User: A phenylalanine juts from a helix at one end of this site, on an AMP-dependent ligase C-terminal domain-containing protein. How does this 93-residue minibinder engage it?

Target: MRREINARLGIKASDNYGLSEVMGPGVAGECEEYNGQHINEDHFLVEIVDPKTLDPVKPGEIGEVVITTLTKEAFPMIRYRTRDLTRLKTGVCPCGRTFHRLERMTGRSDDMLIIRGVNVFPVQVENVLFSIDGTEPHYQIVVDRQNNQDICTVKVEVGESYFFDEMRRQRTFVDSIKKRFAAELGVSIDVKLVEEHSLERFEGKASRVVDNRIL

Starting binder: GEEEVRRELRQFFRRVYNEDLTLDEYEQILDRLEEIYRQNPDNKIIREQISRIAKLIIVNLLNHIFDAPPGSPEHQRATRLLFRAIALDLAAS

Co-folded model of the target and the binder:
Amino acid sequence: MRREINARLGIKASDNYGLSEVMGPGVAGECEEYNGQHINEDHFLVEIVDPKTLDPVKPGEIGEVVITTLTKEAFPMIRYRTRDLTRLKTGVCPCGRTFHRLERMTGRSDDMLIIRGVNVFPVQVENVLFSIDGTEPHYQIVVDRQNNQDICTVKVEVGESYFFDEMRRQRTFVDSIKKRFAAELGVSIDVKLVEEHSLERFEGKASRVVDNRIL
Amino acid sequence: GEEEVRRELRQFFRRVYNEDLTLDEYEQILDRLEEIYRQNPDNKIIREQISRIAKLIIVNLLNHIFDAPPGSPEHQRATRLLFRAIALDLAAS
């Protein structure tokens, strides 16, 4: 497996993390206790953790997916962080079998916005923009309240040809983005095109949200 | 050109995000992503897009693993694809 991966990526194999591999029967063995915090597989362990503390979350709670390899034959990895928030759901399907499923969450729970009763994660906005030609990865989410209604506006940087386009074509483009947001998020989002480099560059995605409702 | 590659990557993102893909389809996407990475190893924008797609594939492949009977060929194949996606994300990050 390691040699195949190295050949596909054109990299020379070594222990990329420089630390001891996970060793011992207790780690490689069957998980005797399920608590919703980890799933033991033959070659790896999946954990759902608090992204700040890296401690396991309670069963069913939102957390970050973390993967540890359990064998020396696999790509050696200790607690690889996917940076994706998820929730592990356990249930019984109509066929009577128990199942496990990671519910795709696209942001941290403390990043969640509630807009007219709908949960909106900033990364959902980013994913829609990423899927559309002509938008740049730089955006700002502005939330206001007007006449007792929440108003959410996404300012998105666009390339010069889109920004200086004629007004009719810009409206068509804006409307297509708004339709995508409504379809993907389940709530109406206003869209404003802005010039490249007109939005402030911040580290951390939380700084891309301006919520004027909590002043 | 770079613009054509970026459009291709956006199409892969849309498929992985919106659709329930088969292992064959994930493998085809990973094959192409690895090729794009090899051809553009120093392009930060392309690398970021590859890394983002790989992370989505990782989560989706975990669900394939959970659904497959332990020890089955499907389970083993999904596991191998999972490690390919992880390695790709690490290389592109």
């Amino acid at each position: 497996m390691r040699r195949e991966i190295n050949a596909r990526l054109g990299i020379k194999a070594s222990d990329n993390y420089g630390l001891s591999e996970v060793m011992g029967p207790g780690v490689a063995g069957e998980c005797e206790e399920y608590n919703g915090q980890h799933i033991n597989e033959d070659h790896f362990l999946v954990e759902i953790v608090d992204p700040k503390t890296l401690d396991p979350v309670k069963p069913g709670e939102i957390g970050e997916v973390v993967i540890t390899t359990l064998t020396k034959e696999a790509f050696p990895m200790i607690r690889y962080r996917t940076r994706d928030l998820t929730r592990l759901k356990t249930g019984v399907c109509p066929c009577g079998r128990t199942f496990h499923r990671l519910e795709r969450m696209t942001g941290r729970s403390d990043d969640m916005l509630i807009i007219r009763g709908v949960n909106v994660f900033p990364v959902q906005v980013e994913n829609v923009l990423f899927s559309i030609d002509g938008t740049e990865p730089h955006y700002q989410i502005v939330v206001d309240r007007q006449n007792n209604q929440d108003i959410c506006t996404v300012k998105v940087e666009v390339g010069e040809s889109y920004f200086f386009d004629e007004m009719r074509r810009q409206r068509t483009f804006v409307d297509s983005i708004k339709k995508r947001f409504a379809a993907e998020l389940g709530v109406s989002i206003d869209v404003k095109l802005v010039e490249e480099h007109s939005l402030e560059r911040f580290e951390g995605k939380a700084s891309r949200v301006v919520d004027n409702r909590i002043l | 050109g770079e613009e054509e590659v970026r459009r291709e990557l956006r199409q892969f993102f849309r498929r992985v995000y919106n659709e329930d893909l088969t292992l064959d389809e994930y493998e085809q996407i990973l094959d192409r992503l690895e090729e794009i990475y090899r051809q553009n190893p120093d392009n930060k924008i392309i690398r970021e897009q590859i890394s983002r797609i790989a992370k989505l594939i990782i989560v989706n492949l975990l669900n394939h693993i959970f659904d497959a009977p332990p020890g089955s060929p499907e389970h083993q194949r999904a596991t191998r694809l999972l490690f390919r996606a992880i390695a790709l994300d690490l290389a592109a990050s």

Advisor: Every structure and binding effect discussed here is computed, not measured. That residue, the target's Phe130, meets binder helices 1 and 3. Helices 3 and 4 also cover a hydrophobic patch around target Phe44, Tyr80 and Leu102. Each candidate mutates the parent, meaning the best binder so far.

User: Is the candidate with Arg10→Lys and Gln49→Met a stronger binder than the parent?

Advisor: No, it is predicted to be about equivalent, so the parent stays. In helix 1, Lys10 keeps target Phe130 and adds hydrogen bonds to Ile132 and Thr135. In helix 3, Met49 only grazes Phe130, where glutamine packs, perhaps offsetting that gain.

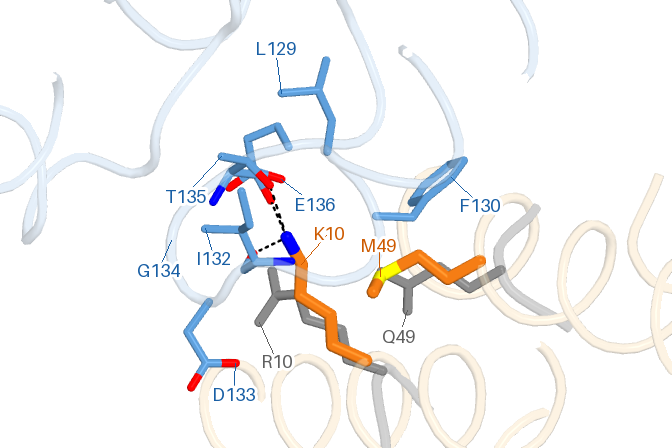
Arg10→Lys and Gln49→Met near target Phe130, Ile132 and Thr135, with old side chains gray, new ones orange and target residues blue. In every panel, a dashed line is a polar contact in that particular model; some don't hold up in repeat predictions, and the text doesn't count them.

User: Do Arg7→Lys and Phe66→Ile gain or lose affinity?

Advisor: They lose predicted affinity, and no reliable complex emerges. Binder Arg7 only brushes target Asp133, whereas Phe66 in helix 3 rests against target Ile39, His100 and Leu102, making the lost ring the likelier cause.

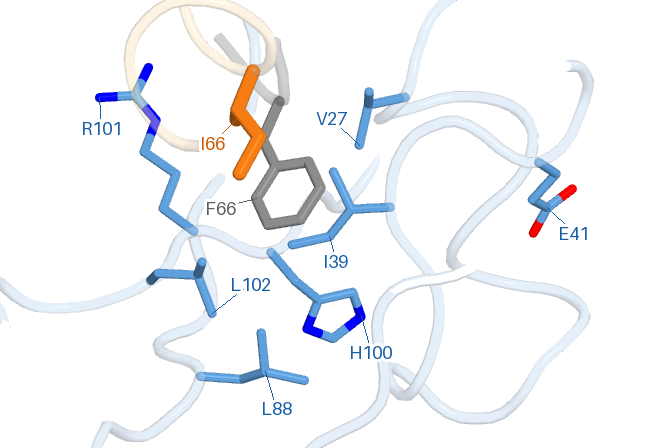
Phe66→Ile near target Ile39, His100 and Leu102.

User: With Tyr37→Leu, Asn60→Asp, Asn63→Glu and Thr79→Asn, does it bind more tightly?

Advisor: No, modelled binding is weaker, with an uncertain placement. The parent's Asn63 hydrogen-bonds to the backbone of target Leu102, and its Thr79 touches target His43 and Phe44. Glutamate lacks asparagine's hydrogen-bond donor, which may matter, but no mutation is isolated.

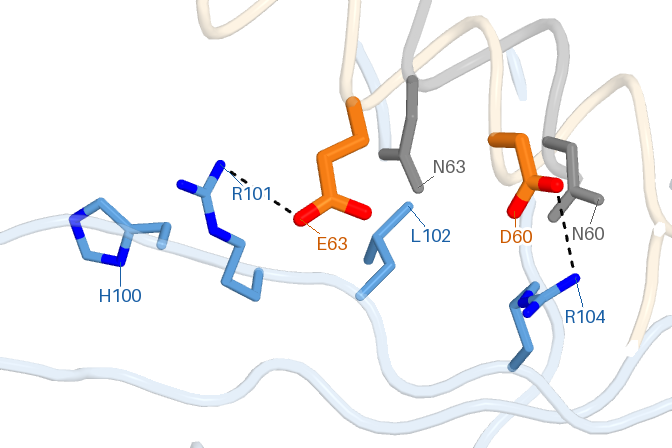
Asn63→Glu and Asn60→Asp near target Arg101, Leu102 and Arg104.

User: What would you expect from Arg14→Asn and Ala87→Gly?

Advisor: Expect weaker binding, likely. In the parent, Arg14 meets target Ser131 and Ala87 meets target Ile5. The new contacts are unresolved, but both side chains shrink, and glycine may loosen helix 4.

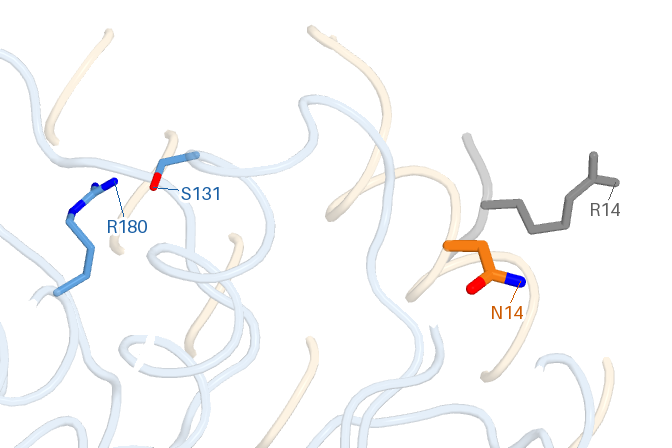
Arg14→Asn near target Ser131 and Arg180.

User: Would Arg10→Asn, Asp31→Leu, Leu88→Phe and Asp89→Lys disrupt binding?

Advisor: Yes, predicted binding suffers, leaving no dependable structure. The mutations remove the carboxylates behind binder Asp31's salt bridge to target Arg8 and binder Asp89's hydrogen bond to target Tyr80. Either loss could contribute.

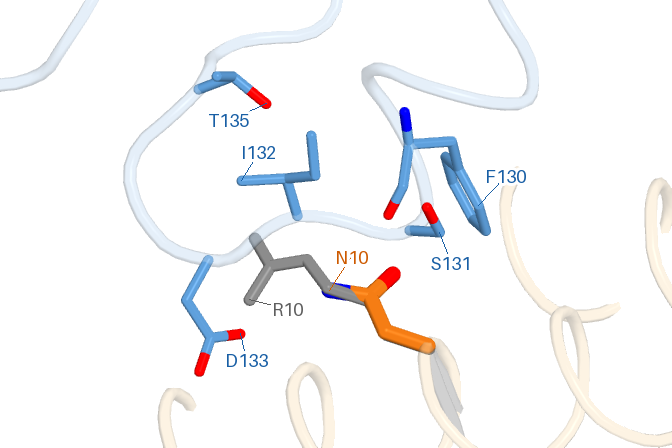
Arg10→Asn, overlaid on the parent's pose, near target Phe130 and Ser131.

User: Do Arg10→Gln, Phe66→Lys and Asp89→Met make a stronger binder?

Advisor: No, it is predicted to be weaker and cannot be placed reliably. Lysine would bring charge to the hydrophobic spot by target Ile39 and Leu102, while methionine is a poor hydrogen-bond partner for target Tyr80.

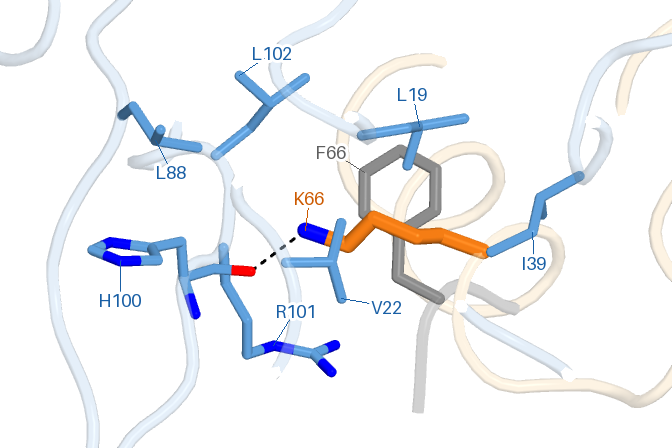
Phe66→Lys near target Ile39, His100 and Leu102.

User: Does affinity rise or fall with Asp20→Gln and Asp67→Glu?

Advisor: Predicted affinity rises, and this becomes the parent. Binder position 67 trades a salt bridge with target Arg101 for packing against Phe99 and a backbone hydrogen bond to Arg97. Loop residue Gln20 only skims target Arg101. Binder Asn60 also gains a hydrogen bond to target Arg104, so helix 3 may sit better.

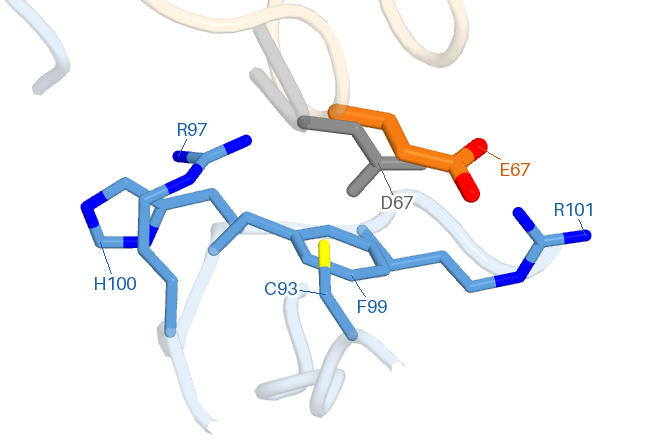
Asp67→Glu near target Arg97, Phe99 and Arg101.

User: Is binding tighter with Arg6→Lys, Arg52→Lys, Ile58→Val and Ile65→Val?

Advisor: Yes, modelled binding is tighter, and all four carry forward. The local contacts do not explain it: binder position 52 loses its salt bridge to target Glu126, Val65 loses target Phe44, Val58 keeps target Tyr80, and Lys6 has no stable partner. The benefit may come from helix 4, where Phe83 and Ile86 now reach target Phe75.

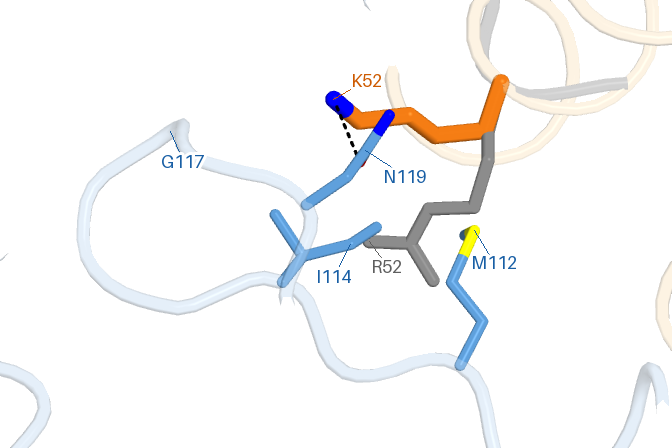
Arg52→Lys, with the old binder overlaid on the new pose, near target Met112 and Ile114.

User: What should happen with Phe13→Leu, Arg14→Leu and Tyr17→Asn?

Advisor: Expect much weaker binding, without a well-defined complex. Of these helix 1 residues, only Tyr17 consistently touches the target in this parent, at Arg104. That hardly explains so large a drop, though losing two aromatic rings might also disturb the binder's fold.

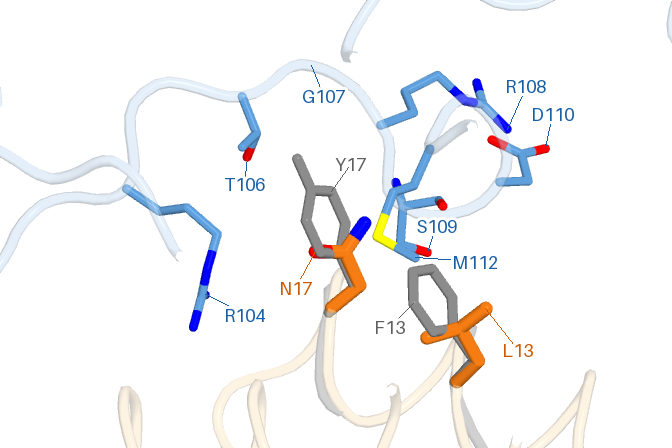
Tyr17→Asn and Phe13→Leu, overlaid on the parent's pose, near target Arg104 and Thr106.

User: Would Arg10→Lys and Gln49→Met disrupt binding in the current parent?

Advisor: No, they enhance predicted binding and are kept. Neither old side chain has a stable target partner here. Now Lys10 hydrogen-bonds to the backbones of target Phe130 and Thr135, and Met49 lies against target Phe130 and Pro137. Binder Lys6 also gains salt bridges to target Glu136 and Glu196. The same pair is neutral in the starting binder, so its value appears to depend on context.

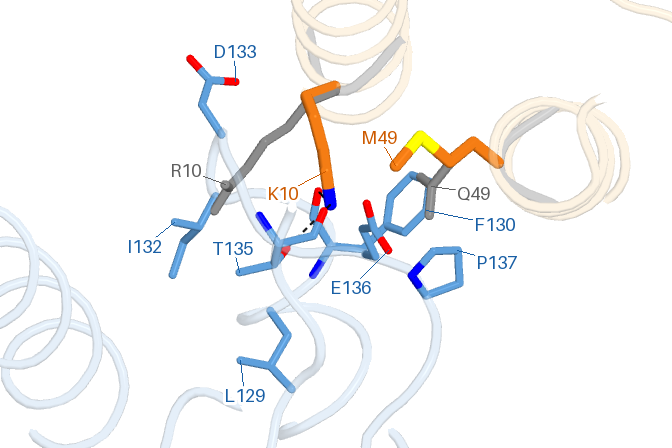
Arg10→Lys and Gln49→Met, with the old binder overlaid on the new pose, near target Phe130, Thr135 and Pro137.

User: Is a candidate with Glu3→Leu, Pro69→Trp and Asp89→Val stronger?

Advisor: No, it is predicted to be far weaker. Leu3 removes a like-charge pairing with target Glu136 and Glu196, and Trp69 meets target Arg97, but Val89 loses the hydrogen bond to target Tyr80. The binder also shifts, and its Lys6 parts from target Glu196. These losses seem to outweigh the gains.

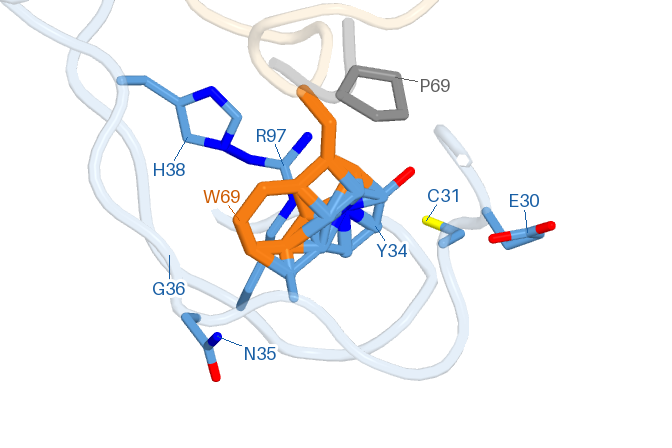
Pro69→Trp, with the old binder overlaid on the new pose, near target Tyr34 and Arg97.

User: Do Met49→Val, Leu56→Arg, Ala68→Tyr and Phe83→Ala gain or lose affinity?

Advisor: They lose a great deal of predicted affinity, and the placement is unclear. Binder Phe83 nestles among target Phe44, Thr69, Ala74 and Met77, a space alanine probably leaves empty. Valine may also fall short of target Phe130 and Pro137.

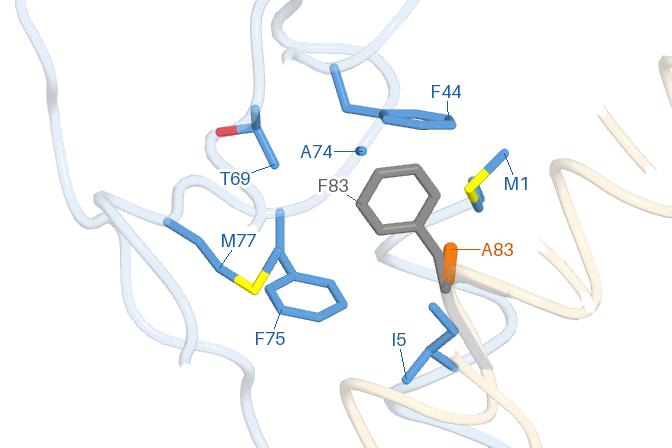
Phe83→Ala, overlaid on the parent's pose, near target Phe44, Phe75 and Met77.

User: Does it bind more tightly with Glu3→Leu, Arg38→Lys and Phe66→Leu?

Advisor: No, computed binding is weaker. Lys38 preserves a hydrogen bond to target Arg8, and Leu3 makes little contact. Leu66 keeps target Ile39 and His100 but loses Glu41, Val46 and Leu102, suggesting that this spot needs the ring's reach as well as hydrophobicity.

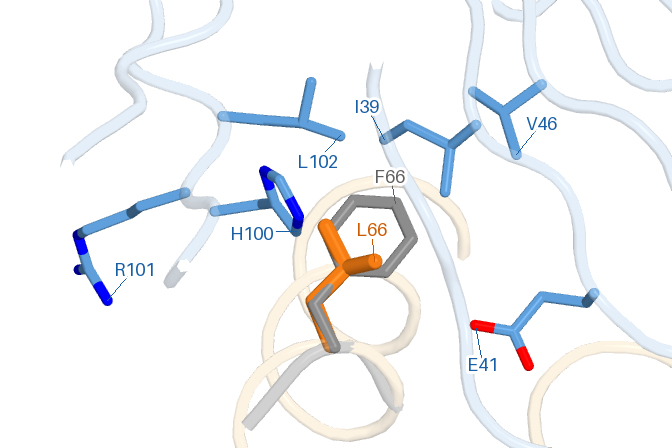
Phe66→Leu near target Ile39, Val46 and Leu102.

User: What would you expect from Phe13→Asn, Val58→Ile, Val59→Ile and Asn60→Gln?

Advisor: Expect far weaker binding, with no trustworthy geometry. In the parent, Phe13 covers target Asn127, Phe130 and Ser131, which a small polar side chain is unlikely to match. The other mutations enlarge helix 3 residues already touching target Tyr80, Thr82 and Arg104, possibly crowding them.

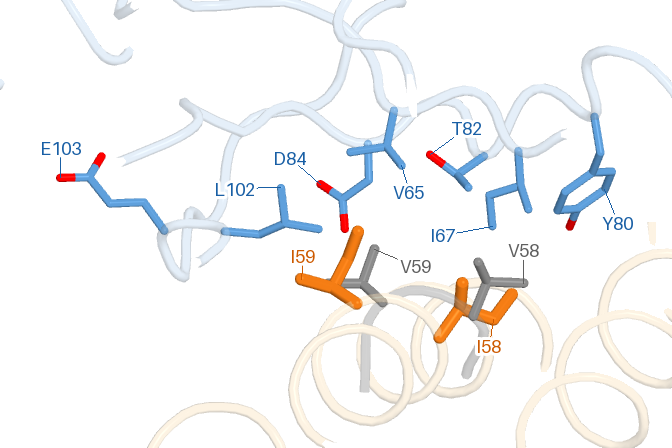
Val59→Ile and Val58→Ile near target Tyr80, Thr82 and Asp84.

User: Would Lys52→Arg, Leu56→Ala, Val59→Ile and Val65→Ile disrupt binding?

Advisor: Yes, severely, according to the prediction. Both isoleucines touch more of the target, but Arg52 loses lysine's salt bridge to target Glu126 and hydrogen bond to Asn127. Binder Lys6, Lys10 and Phe13 lose contacts too. Extra packing in one region may come at the expense of the other.

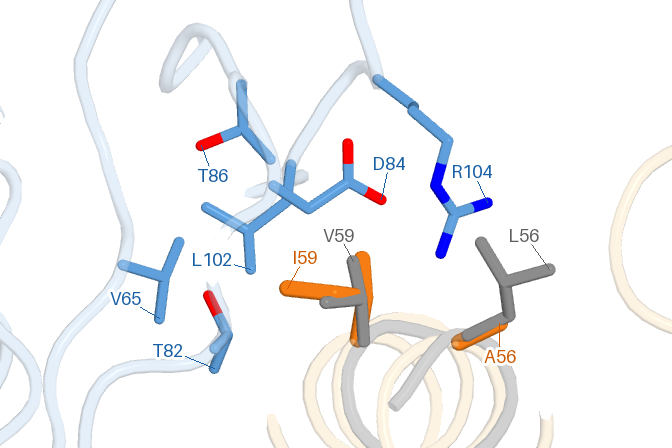
Val59→Ile and Leu56→Ala near target Thr82, Asp84 and Arg104.

User: Do Tyr17→Met, Ile45→Asn and Glu67→Lys give a stronger binder?

Advisor: Yes, it is predicted to be stronger and becomes the parent. In helix 3, Asn45 keeps target Pro137 and adds hydrogen bonds to Glu136 and Glu196, so an amide plausibly suits this acidic edge. Met17 exchanges target Asn127 for Arg104, and Lys67 meets target Phe99 instead of pairing with Arg101. Their separate contributions are unknown.

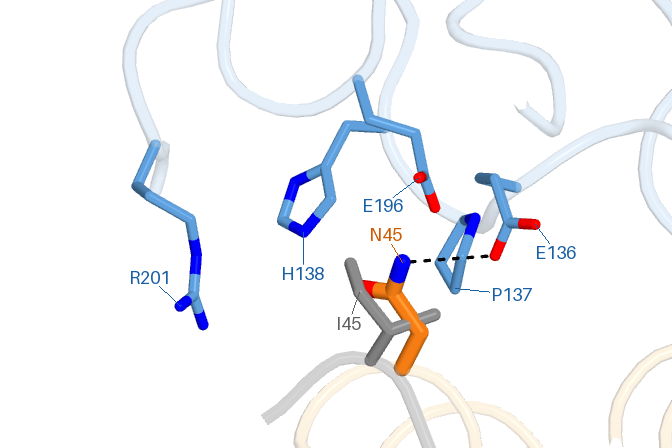
Ile45→Asn near target Glu136, Pro137 and Glu196.

User: Is affinity gained or lost with Lys6→Ile and Glu48→Asp?

Advisor: Predicted affinity falls sharply. Ile6 cannot form lysine's salt bridge with target Glu136. Asp48 keeps its charge but loses target Pro137 and the hydrogen bond to His138, probably because it is one carbon shorter.

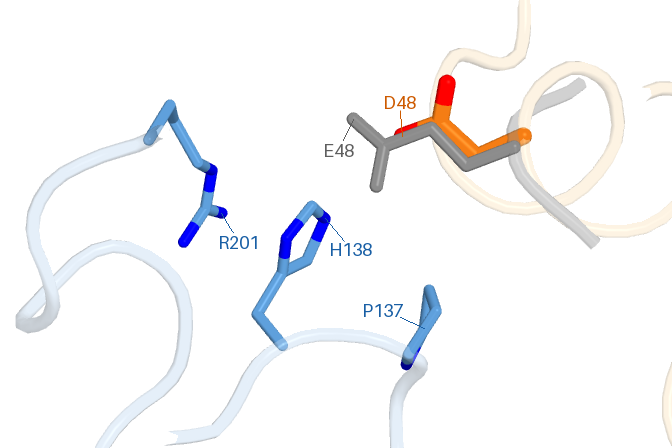
Glu48→Asp near target Pro137 and His138.

User: Is binding tighter with Phe13→Asn and Met49→Gln?

Advisor: No, modelled binding is far weaker, with no convincing arrangement. Both parent residues press against target Phe130, so swapping them for amides likely strips that ring of hydrophobic cover.

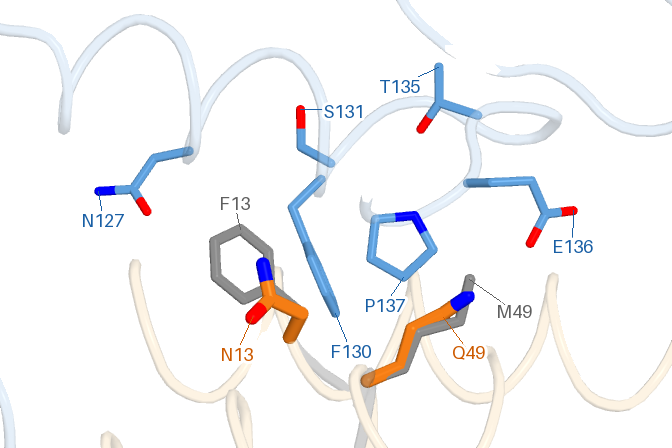
Phe13→Asn and Met49→Gln, overlaid on the parent's pose, near target Phe130 and Pro137.

User: Which design is best overall, and what does this target want?

Advisor: The candidate that adds Tyr17→Met, Ile45→Asn and Glu67→Lys is best, with predicted binding far better than the start and a confidently modelled interface. It inherits Lys6, Lys10, Gln20, Met49, Lys52, Val58 and Val65.

Final binder: GEEEVKRELKQFFRRVMNEQLTLDEYEQILDRLEEIYRQNPDNKNIREMISKIAKLIVVNLLNHVFKAPPGSPEHQRATRLLFRAIALDLAAS

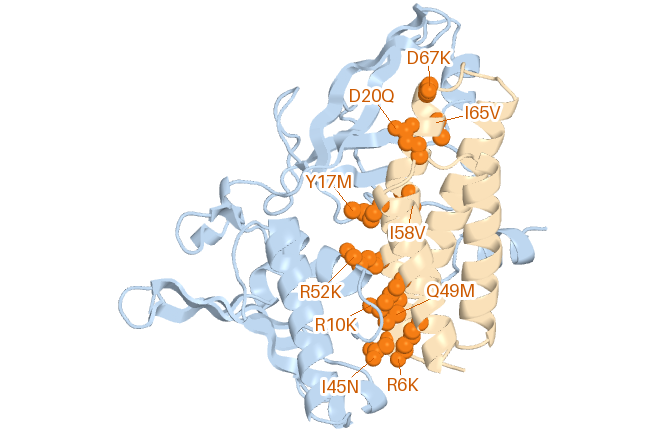
The final complex, with the target pale blue, the binder pale orange and side chains that differ from the start as orange spheres.

Because the mutations come in groups, individual preferences are inferences. The predictions favor hydrophobic cover in two regions: binder Phe13 and Met49 around target Phe130, and binder Leu62, Phe66 and Phe83 across the target's Phe44 and Leu102 patch.

Around these, they favor polar side chains with the reach to meet a partner. Binder Lys6 and Asn45 engage target Glu136, binder Lys10 bonds to the backbone near target Phe130, and binder Glu48, Lys52 and Asp89 meet target His138, Glu126 and Tyr80, respectively. Binder position 67 accepts either charge.

On the binder, the predictions argue against removing the rings at 13, 66 or 83, replacing Met49 or Asp89, shortening Glu48, or enlarging Val59.